The target is TsgA13, a putative ABC transporter glucose-binding protein from Haloferax volcanii. The site considered here is a surface of helices, short strands and loops, rich in acidic side chains. The binder is a nanobody (VHH) of 123 residues, with binding loops CDR1, CDR2 and CDR3. Nothing here has been assayed: all structures and effects on binding are model predictions.

Target sequence: TGGDTGDTDDTEASETTASEGTTSGTTTGDVETTDGGGPSEGETVNAAWVYISEIGDLGWSWAHDQARQAVDEQYDWLETEYTEAVAPSDSERVFEQYAQGDVDVIFGTTFGYQDPMYAVAEDYPDTVFEHATGYRTRENMGRYMGRIYEPRYLAGQATGMVTENNTIGYVAAFPIPEVVRSINAMALGARSVNPEATFKVRWVNAWFDPPTAREAANALIDEGCDVIAQEQDSPAAVRAASDAGVWTSGYNAPMGQFGGENYLISPIWDWTEFYGPTLESLHEGSWEADAFWGGMETGVPMLDEWGPNVSQEVKDQVAATEEQILNDELDVWAGSAFEGESDEFLFQEMSSFVEGVEGEVPS

Starting nanobody sequence: EVQLVESGGGLVQPGGSLRLSCAASGHIFRSRRMYWVRQAPGKGLEWVSEITTTGNLTKYADSVEGRFTISRDNAKNTLYLQMNSLRPEDTAVYYCAKGKTYHNWGSGDFDSRGQGTLVTVSS

Computed backbone of the complex, before any changes:
Amino acid sequence: TGGDTGDTDDTEASETTASEGTTSGTTTGDVETTDGGGPSEGETVNAAWVYISEIGDLGWSWAHDQARQAVDEQYDWLETEYTEAVAPSDSERVFEQYAQGDVDVIFGTTFGYQDPMYAVAEDYPDTVFEHATGYRTRENMGRYMGRIYEPRYLAGQATGMVTENNTIGYVAAFPIPEVVRSINAMALGARSVNPEATFKVRWVNAWFDPPTAREAANALIDEGCDVIAQEQDSPAAVRAASDAGVWTSGYNAPMGQFGGENYLISPIWDWTEFYGPTLESLHEGSWEADAFWGGMETGVPMLDEWGPNVSQEVKDQVAATEEQILNDELDVWAGSAFEGESDEFLFQEMSSFVEGVEGEVPS
Amino acid sequence: EVQLVESGGGLVQPGGSLRLSCAASGHIFRSRRMYWVRQAPGKGLEWVSEITTTGNLTKYADSVEGRFTISRDNAKNTLYLQMNSLRPEDTAVYYCAKGKTYHNWGSGDFDSRGQGTLVTVSS
């Protein structure tokens, strides 16, 4: 059956460069209360993950797959499978293949899967769909993302405390709200403890391009940055900073082995904190489409362990601020141009830098 | 600095039970994965159990699965290990530890651990 559809616009470059300039019951009379789709209560759950990139490259797809492996081991009623390196243009076909089979729930893990998944979800109302990073939903299609800007703010404080040049480099992916939000949060964190800290941003225009990310990190170091942060699906910028003897903060995955003696800390993901409860709800027959937007209190966005040379003073400052975030006592955006903005704005609309970030967001 | 203090060890007969506790201070307990590890006399460290930050997933070494239960109380910054049906081979110093195991489920960074509590299972 039918094909579909047109893509909405989005961050096409990231999805295309990473991978890929593609109710059977006889039940009557008892069903109106099952609006969400999915398996009957207590049955085996068959779950599939669709990844934009290869699971071995220590980035976004790796983090999701670690959680898939963990839930696979945890639940004897769960069967899991995955398809990696699926470009958005091929994803509709992959979603349809899973929905036509025995799969009860399909997790699509990148923004570019939104419109393909949305189309397939209409055609397969008994299959559950969950979409990471998106904003569209259906009765059988939920969405999920974590407030990574919370641990970004914390890592930012660390960068602000360790910089001697007051100049921090950020190797960024794309100038979209997701990335702008992370840059701004890190800058606000740094400046909360060091008002003189400034950020220089270089855009890779890809989620995964290790050579370009390395070159961007080196260029920032040549411009005087003595701390390098990054938002990439590889450790390349962290390795470049380590090779140059510069403090570094990674993203997605624990990066201590790549940052070595110069490792500071990284914002990272634990997707088991989303996937566990979600799969349990499917097994129990209580799943409903939702818009998960979880902060550090959920365990989904979190911090890695500290690098070996980070001072106790830095650790204590960050721990105190983390406690405030966990107690809902700190608004990351307070005092900034974005104070009071809705979650919807933060998710979809943020397109300018806060004070202390040099330049403007490219249009 | 991180402080982890284990308690609840002691001498118990085979088939008996003990509950170990680990009190955490000086760090944000509720935002970290936690582990129990043990060291039998003359042996290296052995991973025993792991629990996620909210407690929604747990995992156990084959040698203890079905007999031990890890749990946590994030409001009290306390980790627990309920040990039932104890055997002589469970004799060890038990440590709680913090870290993460994104590289493979069931292993982790054990350098951040407490002083330990001794469990002796003997008739």
């Amino acid at each position: 059956t039918g094909g579909d559809t047109g893509d909405t616009d989005d961050t096409e470059a990231s999805e295309t460069t990473a991978s890929e300039g593609t109710t059977s019951g006889t039940t009557t009379g008892d069903v109106e209360t099952t609006d969400g789709g999915g398996p009957s209560e207590g049955e085996t759950v068959n779950a599939a993950w669709v990844y934009i990139s290869e699971i071995g490259d220590l980035g976004w797809s790796w983090a999701h797959d670690q959680a898939r492996q963990a839930v696979d081991e945890q639940y004897d009623w769960l069967e899991t499978e995955y398809t990696e390196a699926v470009a958005p243009s091929d994803s509709e076909r992959v979603f349809e293949q899973y929905a036509q089979g025995d799969v009860d729930v399909i997790f699509g893990t990148t923004f570019g899967y939104q419109d393909p998944m949305y189309a397939v979800a209409e055609d397969y109302p008994d299959t559950v769909f969950e979409h990471a990073t998106g904003y569209r939903t259906r009765e059988n299609m939920g969405r999920y993302m974590g407030r990574i800007y919370e641990p970004r703010y914390l890592a930012g404080q660390a960068t602000g405390m360790v910089t001697e040049n007051n100049t921090i480099g950020y190797v960024a992916a794309f100038p979209i709200p997701e990335v702008v939000r992370s840059i701004n949060a890190m800058a606000l964190g740094a400046r909360s403890v060091n008002p003189e800290a400034t950020f220089k941003v270089r855009w890779v225009n890809a989620w995964f391009d290790p050579p370009t990310a390395r070159e961007a990190a080196n260029a920032l170091i040549d411009e005087g940055c003595d701390v390098i942060a990054q938002e990439q699906d590889s450790p390349a910028a962290v390795r470049a900073a380590s090779d140059a003897g510069v403090w570094t903060s990674g993203y997605n995955a624990p990066m201590g082995q790549f940052g070595g003696e110069n490792y500071l800390i990284s914002p990272i993901w634990d997707w088991t904190e989303f996937y566990g409860p979600t799969l349990e709800s499917l097994h129990e027959g209580s799943w409903e489409a939702d818009a998960f937007w979880g902060g550090m209190e959920t365990g989904v966005p979190m911090l890695d362990e500290w690098g070996p040379n980070v001072s106790q003073e830095v650790k204590d400052q960050v721990a105190a601020t983390e406690e405030q975030i966990l107690n809902d006592e700190l608004d990351v955006w307070a005092g900034s141009a974005f104070e009071g903005e809705s979650d919807e704005f933060l998710f979809q609309e943020m397109s300018s830098f806060v004070e202390g970030v040099e330049g403007e967001v490219p249009s | 600095e991180v402080q982890l203090v284990e308690s609840g060890g002691g001498l118990v007969q085979p088939g008996g039970s003990l509950r170990l506790s680990c009190a955490a201070s000086g760090h944000i307990f509720r935002s970290r994965r936690m582990y129990w590890v043990r060291q039998a006399p003359g042996k290296g460290l052995e991973w025993v159990s792991e629990i996620t930050t909210t407690g929604n997933l747990t995992k156990y070494a084959d040698s203890v699965e079905g007999r031990f239960t890890i749990s946590r109380d994030n409001a009290k910054n306390t980790l627990y290990l309920q040990m039932n049906s104890l055997r002589p081979e469970d004799t060890a110093v038990y440590y709680c530890a913090k870290g993460k195991t994104y590289h493979n489920w069931g292993s982790g960074d054990f350098d951040s651990r407490g002083q330990g509590t001794l469990v002796t299972v003997s008739s």

Residues are numbered sequentially along each chain, not by an antibody scheme. Each candidate is built on the running best, initially the starting design, and compared with it.

## Candidate 1: Thr52Asp + Thr58Asn + Trp105Leu

In the presence of Thr52Asp + Thr58Asn + Trp105Leu, predicted binding appears diminished. The mutations introduce a carboxylate and an amide into CDR2 and replace a CDR3 indole with a smaller aliphatic group. Neither this candidate nor the start can be placed reliably on the target, so contacts cannot explain the result.

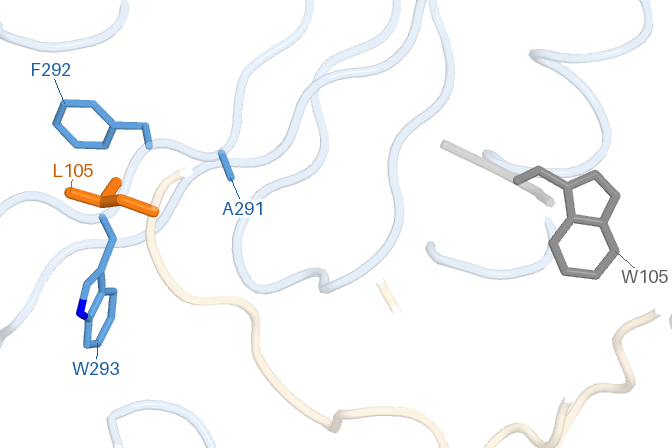
Trp105Leu near target Ala291, Phe292 and Trp293, with the old binder laid onto the new pose, the old side chain gray, the new one orange and target residues blue. Each close-up shows one of several predicted models, with close polar atoms joined by dashes; the text follows the consensus of the predictions, so the two can differ.

## Candidate 2: His27Phe + Asn56Ser + Tyr102Trp

Following His27Phe + Asn56Ser + Tyr102Trp, the nanobody is expected to bind more tightly, and it becomes the running best. A credible pose now emerges. In CDR2, Ser56 hydrogen-bonds to target Glu273 and rests against Pro277. In CDR3, Trp102 only grazes target Gln66 and Pro254, while Phe27 in CDR1 makes no persistent contact. Ser56 has the clearest interactions, but the gain cannot be assigned to any one mutation.

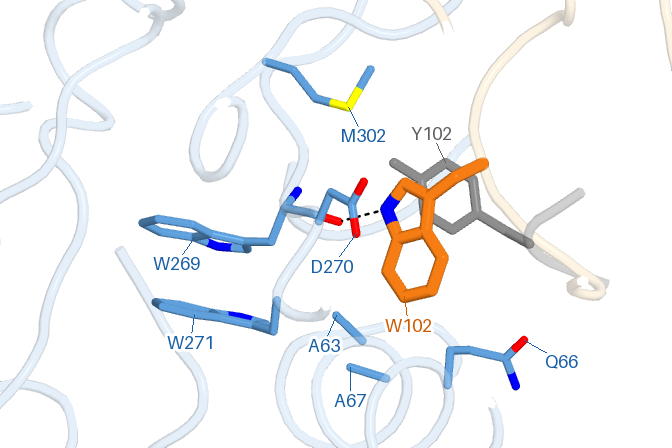
Tyr102Trp near target Gln66, Asp270 and Met302, with the old binder laid onto the new pose.

## Candidate 3: Ser56Ala

The Ser56Ala variant is predicted to be a worse binder than the running best. Alanine lacks the hydroxyl that serine offers to target Glu273, and the pose becomes uncertain. This suggests that small size alone is insufficient here and that the polar contact helps to locate CDR2. Ser56 is retained.

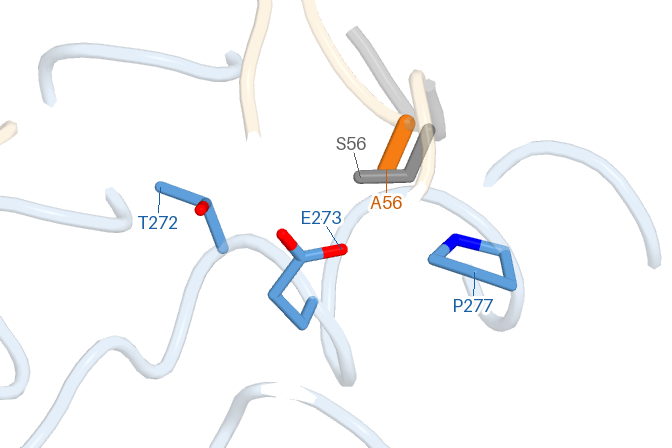
Ser56Ala beside target Thr272, Glu273 and Pro277.

## Candidate 4: Ser56Asn + Lys59Met

With Ser56Asn + Lys59Met applied, modelled binding is slightly reduced. Asn56 still reaches target Glu273 and Pro277, but neutral Met59, also in CDR2, cannot keep the lysine's salt bridge to target Glu73. The pose shifts, and both new residues engage the target's N-terminal stretch between Glu15 and Thr22. Binder Thr54 and Leu57 meanwhile lose their packing against target Glu273 and Ala70, respectively. The new contacts may partly offset these losses, but the pair is not kept.

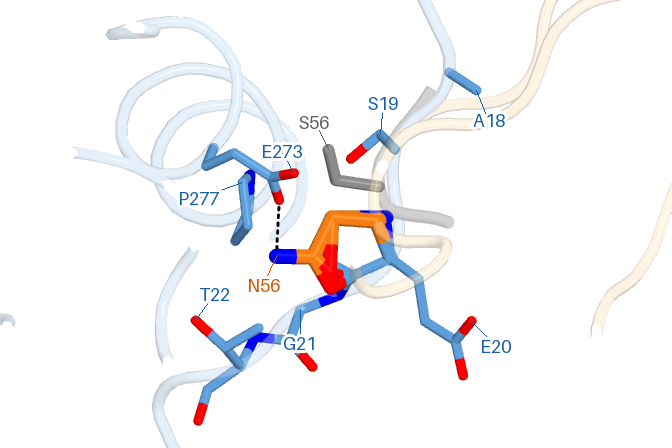
Ser56Asn with target Ala18 to Thr22, Glu273 and Pro277.

## Candidate 5: Ser56Asn + Trp102Phe

In the presence of Ser56Asn + Trp102Phe, computed binding appears weaker. A longer amide replaces the serine that bonds to target Glu273, and a smaller ring replaces the indole near target Gln66 and Pro254. No dependable pose remains, and the two effects cannot be separated. The running best is unchanged.

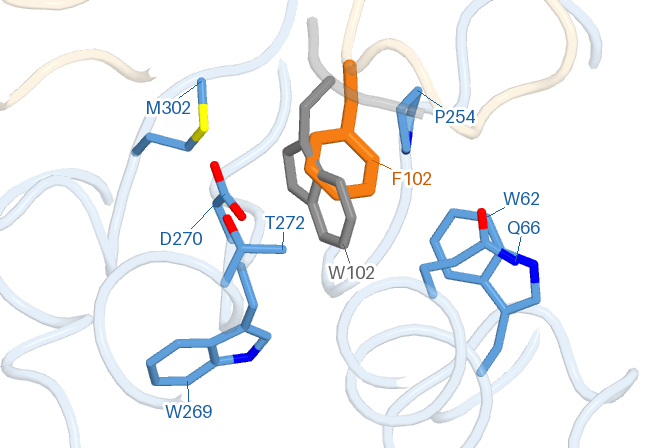
Trp102Phe among target Trp62, Gln66, Pro254 and Met302.

## Candidate 6: Ser56Asn + Leu57Ile

Following Ser56Asn + Leu57Ile, the nanobody is predicted to bind far less tightly. In the running best, Leu57 of CDR2 nestles among target Ala70, Gln74, Tyr75 and Thr272, whereas this candidate has no well-defined placement. Isoleucine branches closer to the backbone and may fit that patch poorly, although the accompanying loss of Ser56 prevents a firm conclusion. Both mutations are discarded.

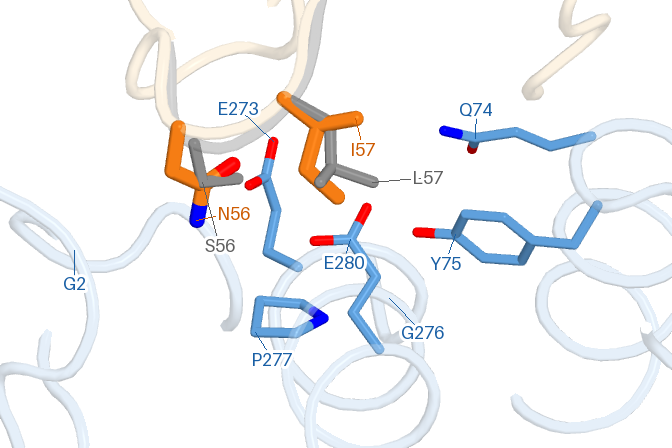
Ser56Asn + Leu57Ile near target Gln74, Tyr75, Glu273 and Pro277, with the old binder laid onto the new pose.

## Candidate 7: Ser56Asn + Trp102Tyr

The Ser56Asn + Trp102Tyr variant is modelled as a far worse binder than the running best. It restores two starting residues, giving up the serine at target Glu273 and the indole near target Gln66, and the pose is again unresolved. Only His27Phe remains from candidate 2, so that mutation alone seems unable to sustain the earlier gain. Ser56 and Trp102 stay.

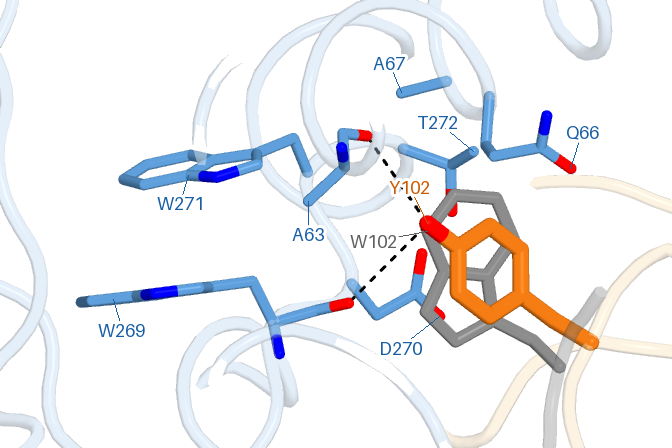
Trp102Tyr beside target Gln66, Trp269 and Asp270.

## Candidate 8: Thr52Ser + His103Tyr

With Thr52Ser + His103Tyr applied, predicted binding is greatly enhanced, and both mutations are carried forward. In CDR2, Thr52 only brushes target Thr272 and Glu273, whereas Ser52 hydrogen-bonds to Glu273. In CDR3, His103 scarcely reaches target Gln66, whereas Tyr103 lies against Trp62, Gln66 and Pro254. Removing a methyl group plausibly frees the hydroxyl to approach the carboxylate, while the larger ring covers more surface; their separate shares are unknown.

The pose also moves. Binder Ile28 leaves target Glu322 for Trp306, Ser31 bonds to the backbone of target Leu303, and Thr53 bonds to target Asp270. Binder Arg33 loses its salt bridge to that aspartate, and Arg30 its hydrogen bond to target Asn327.

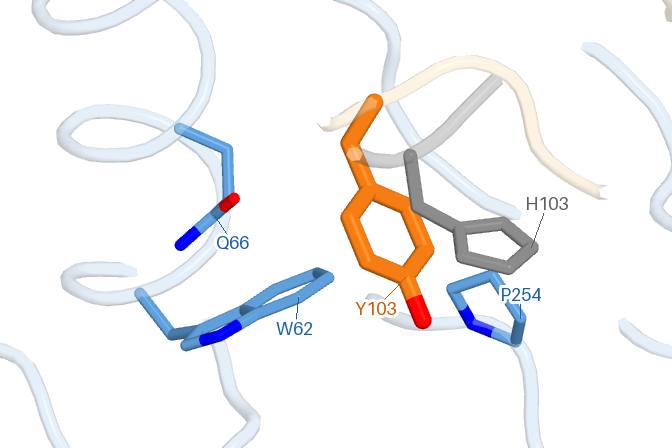
His103Tyr with target Trp62, Gln66 and Pro254.

## Candidate 9: Ser56Gly

In the presence of Ser56Gly, modelled binding appears sharply diminished. Glycine has no side chain to offer target Glu273 or Pro277, and the model can no longer settle on a pose. As with alanine, the missing hydroxyl is a likely cause, perhaps compounded by a more flexible loop. Serine is kept.

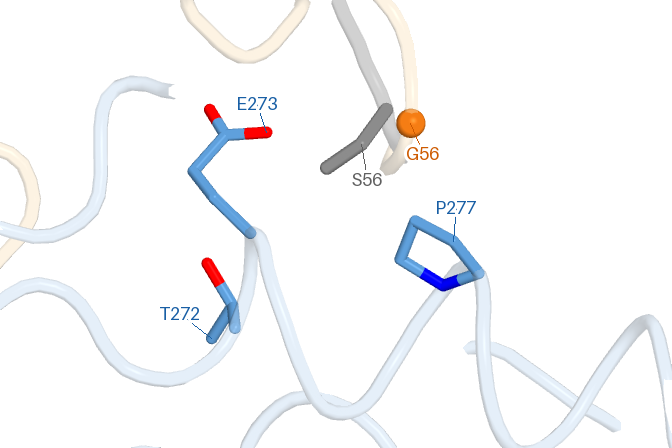
Ser56Gly near target Thr272, Glu273 and Pro277.

## Candidate 10: Ser31Tyr

Following Ser31Tyr, the nanobody is expected to bind much less tightly. This CDR1 tyrosine preserves the serine's bond to the backbone of target Leu303, adds packing on Met302 and Leu303, and bonds to Glu322. However, the pose shifts. Despite some new contacts elsewhere, binder Ile28 parts from target Trp306, and Thr53 loses its bonds to target Asp270 and Glu273. The bulky ring apparently gains local contacts at the expense of the wider interface, and it is not retained.

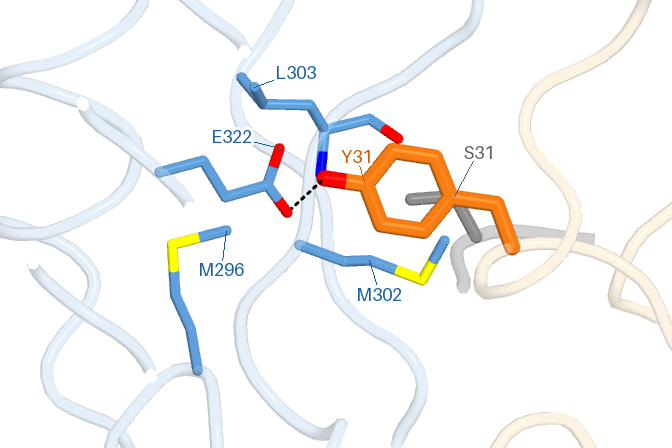
Ser31Tyr among target Met296, Met302, Leu303 and Glu322.

## Candidate 11: Thr54Tyr

The Thr54Tyr variant is predicted to be a better binder and becomes the running best. In CDR2, Tyr54 gives up the threonine's side-chain hydrogen bond to target Glu273 but keeps the backbone bond and packing. It also extends across target Glu297, Thr298 and Gly299, bonding to the Glu297 backbone. This added reach probably outweighs the lost bond. Elsewhere, binder Ile28 and Ser56 gain backbone bonds to target Glu305 and Glu273, respectively, while Ser31 loses its bond to target Leu303 and Arg32 its salt bridge to target Glu305.

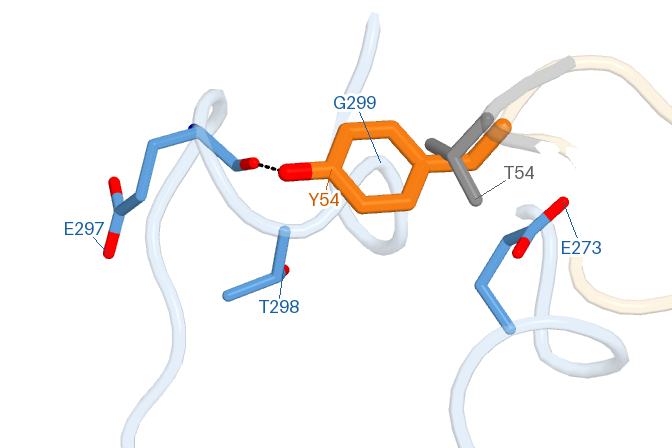
Thr54Tyr with target Glu273, Glu297, Thr298 and Gly299.

## Candidate 12: Ser56Arg + Thr58Gln + Lys59Thr

With Ser56Arg + Thr58Gln + Lys59Thr applied, computed binding is severely reduced. Three CDR2 contact residues change at once: Ser56 bonds to target Glu273, Thr58 bonds through its backbone to target Gln74, and Lys59 pairs with target Glu73. Losing the lysine's charge may contribute, but without a trustworthy pose or separate variants the cause is unclear. None is carried forward.

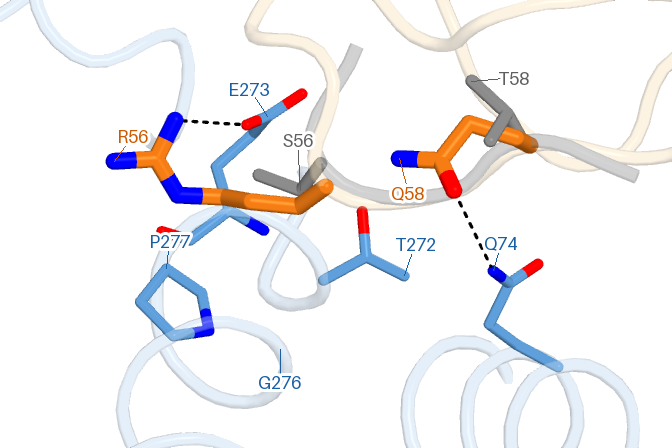
Ser56Arg + Thr58Gln near target Gln74, Glu273 and Pro277.

## Candidate 13: Trp105Lys

In the presence of Trp105Lys, predicted binding appears much weaker. Trp105 in CDR3 covers target Ala70, Glu73 and Gln74 and hydrogen-bonds to Gln74, whereas lysine offers only a bond to target Gln69. Binder Arg32 regains its salt bridge to target Glu305, but Ile28 loses hold of target Glu305 and Trp306. Even on an acidic surface, a positive charge seems a poor substitute for a broad ring lying on a helix. Trp105 remains.

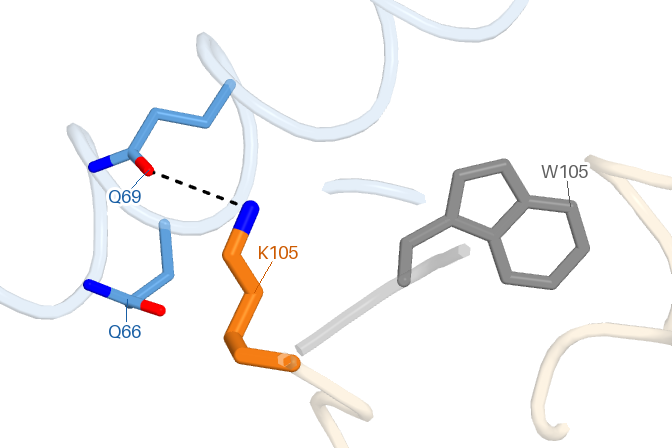
Trp105Lys near target Gln66 and Gln69, with the old binder laid onto the new pose.

## Candidate 14: Ile28Arg + Ser56Arg

Following Ile28Arg + Ser56Arg, the nanobody is expected to bind about as tightly as the running best. Arg28 in CDR1 keeps the isoleucine's contacts with target Glu305 and Trp306 and adds others, including a salt bridge to Glu322. Arg56 loses the side-chain bond to target Glu273 but retains the backbone bond and packing, and reaches target Thr22 and Thr23. Binder Tyr54 and Trp102 lose packing on target Glu297 and Gln66, respectively. Gains and losses may cancel, and the pair is not adopted.

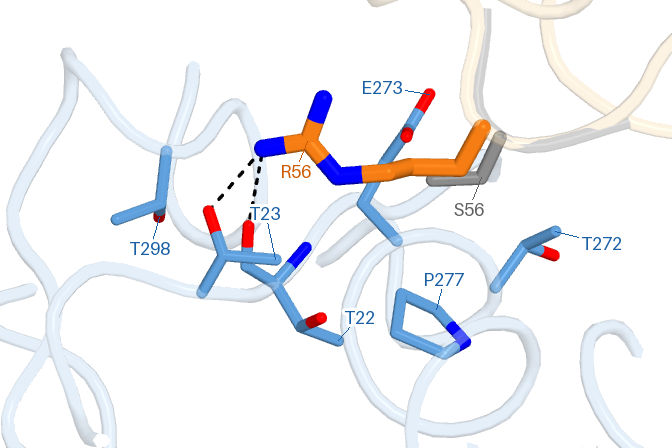
Ser56Arg with target Thr22, Thr23, Glu273 and Pro277.

## The final design and the target's preferences

The best design overall is candidate 11, which carries His27Phe + Thr52Ser + Thr54Tyr + Asn56Ser + Tyr102Trp + His103Tyr. It is predicted to bind far better than the start, with a confidently modelled interface.

Final sequence: EVQLVESGGGLVQPGGSLRLSCAASGFIFRSRRMYWVRQAPGKGLEWVSEISTYGSLTKYADSVEGRFTISRDNAKNTLYLQMNSLRPEDTAVYYCAKGKTWYNWGSGDFDSRGQGTLVTVSS

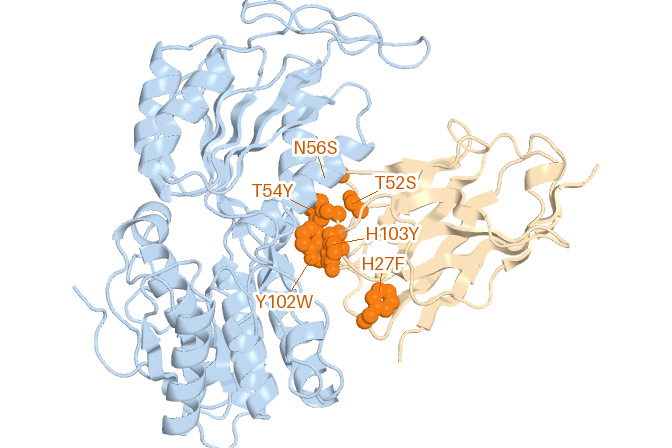
The whole final complex, with the target pale blue, the binder pale orange and side chains that differ from the start as orange spheres.

The predictions favor a CDR2 that surrounds target Glu273 with small hydroxyl-bearing residues, namely Ser52, Thr53 and Ser56, while Tyr54 reaches toward target Glu297 to Gly299. Alongside them, Leu57 fills the patch around target Ala70 and Tyr75, the Thr58 backbone bonds to target Gln74, and Lys59 supplies a positive charge for target Glu73.

In CDR3 they favor large aromatics: Trp102 and Tyr103 against target Trp62 and Gln66, and Trp105 over target Ala70 to Gln74. CDR1 contributes packing from Ile28 on target Trp306, and salt bridges from Arg30 and Arg32 to target Glu322 and Asp304.

The predictions disfavor alanine or glycine at binder position 56, tyrosine at 31 and lysine at 105. Asn56, Ile57 and replacements of Lys59 also fare worse, though only combinations test them, and Arg56 is tolerated alongside Arg28. Added bulk or charge appears worthwhile only where the surrounding interface stays largely in place.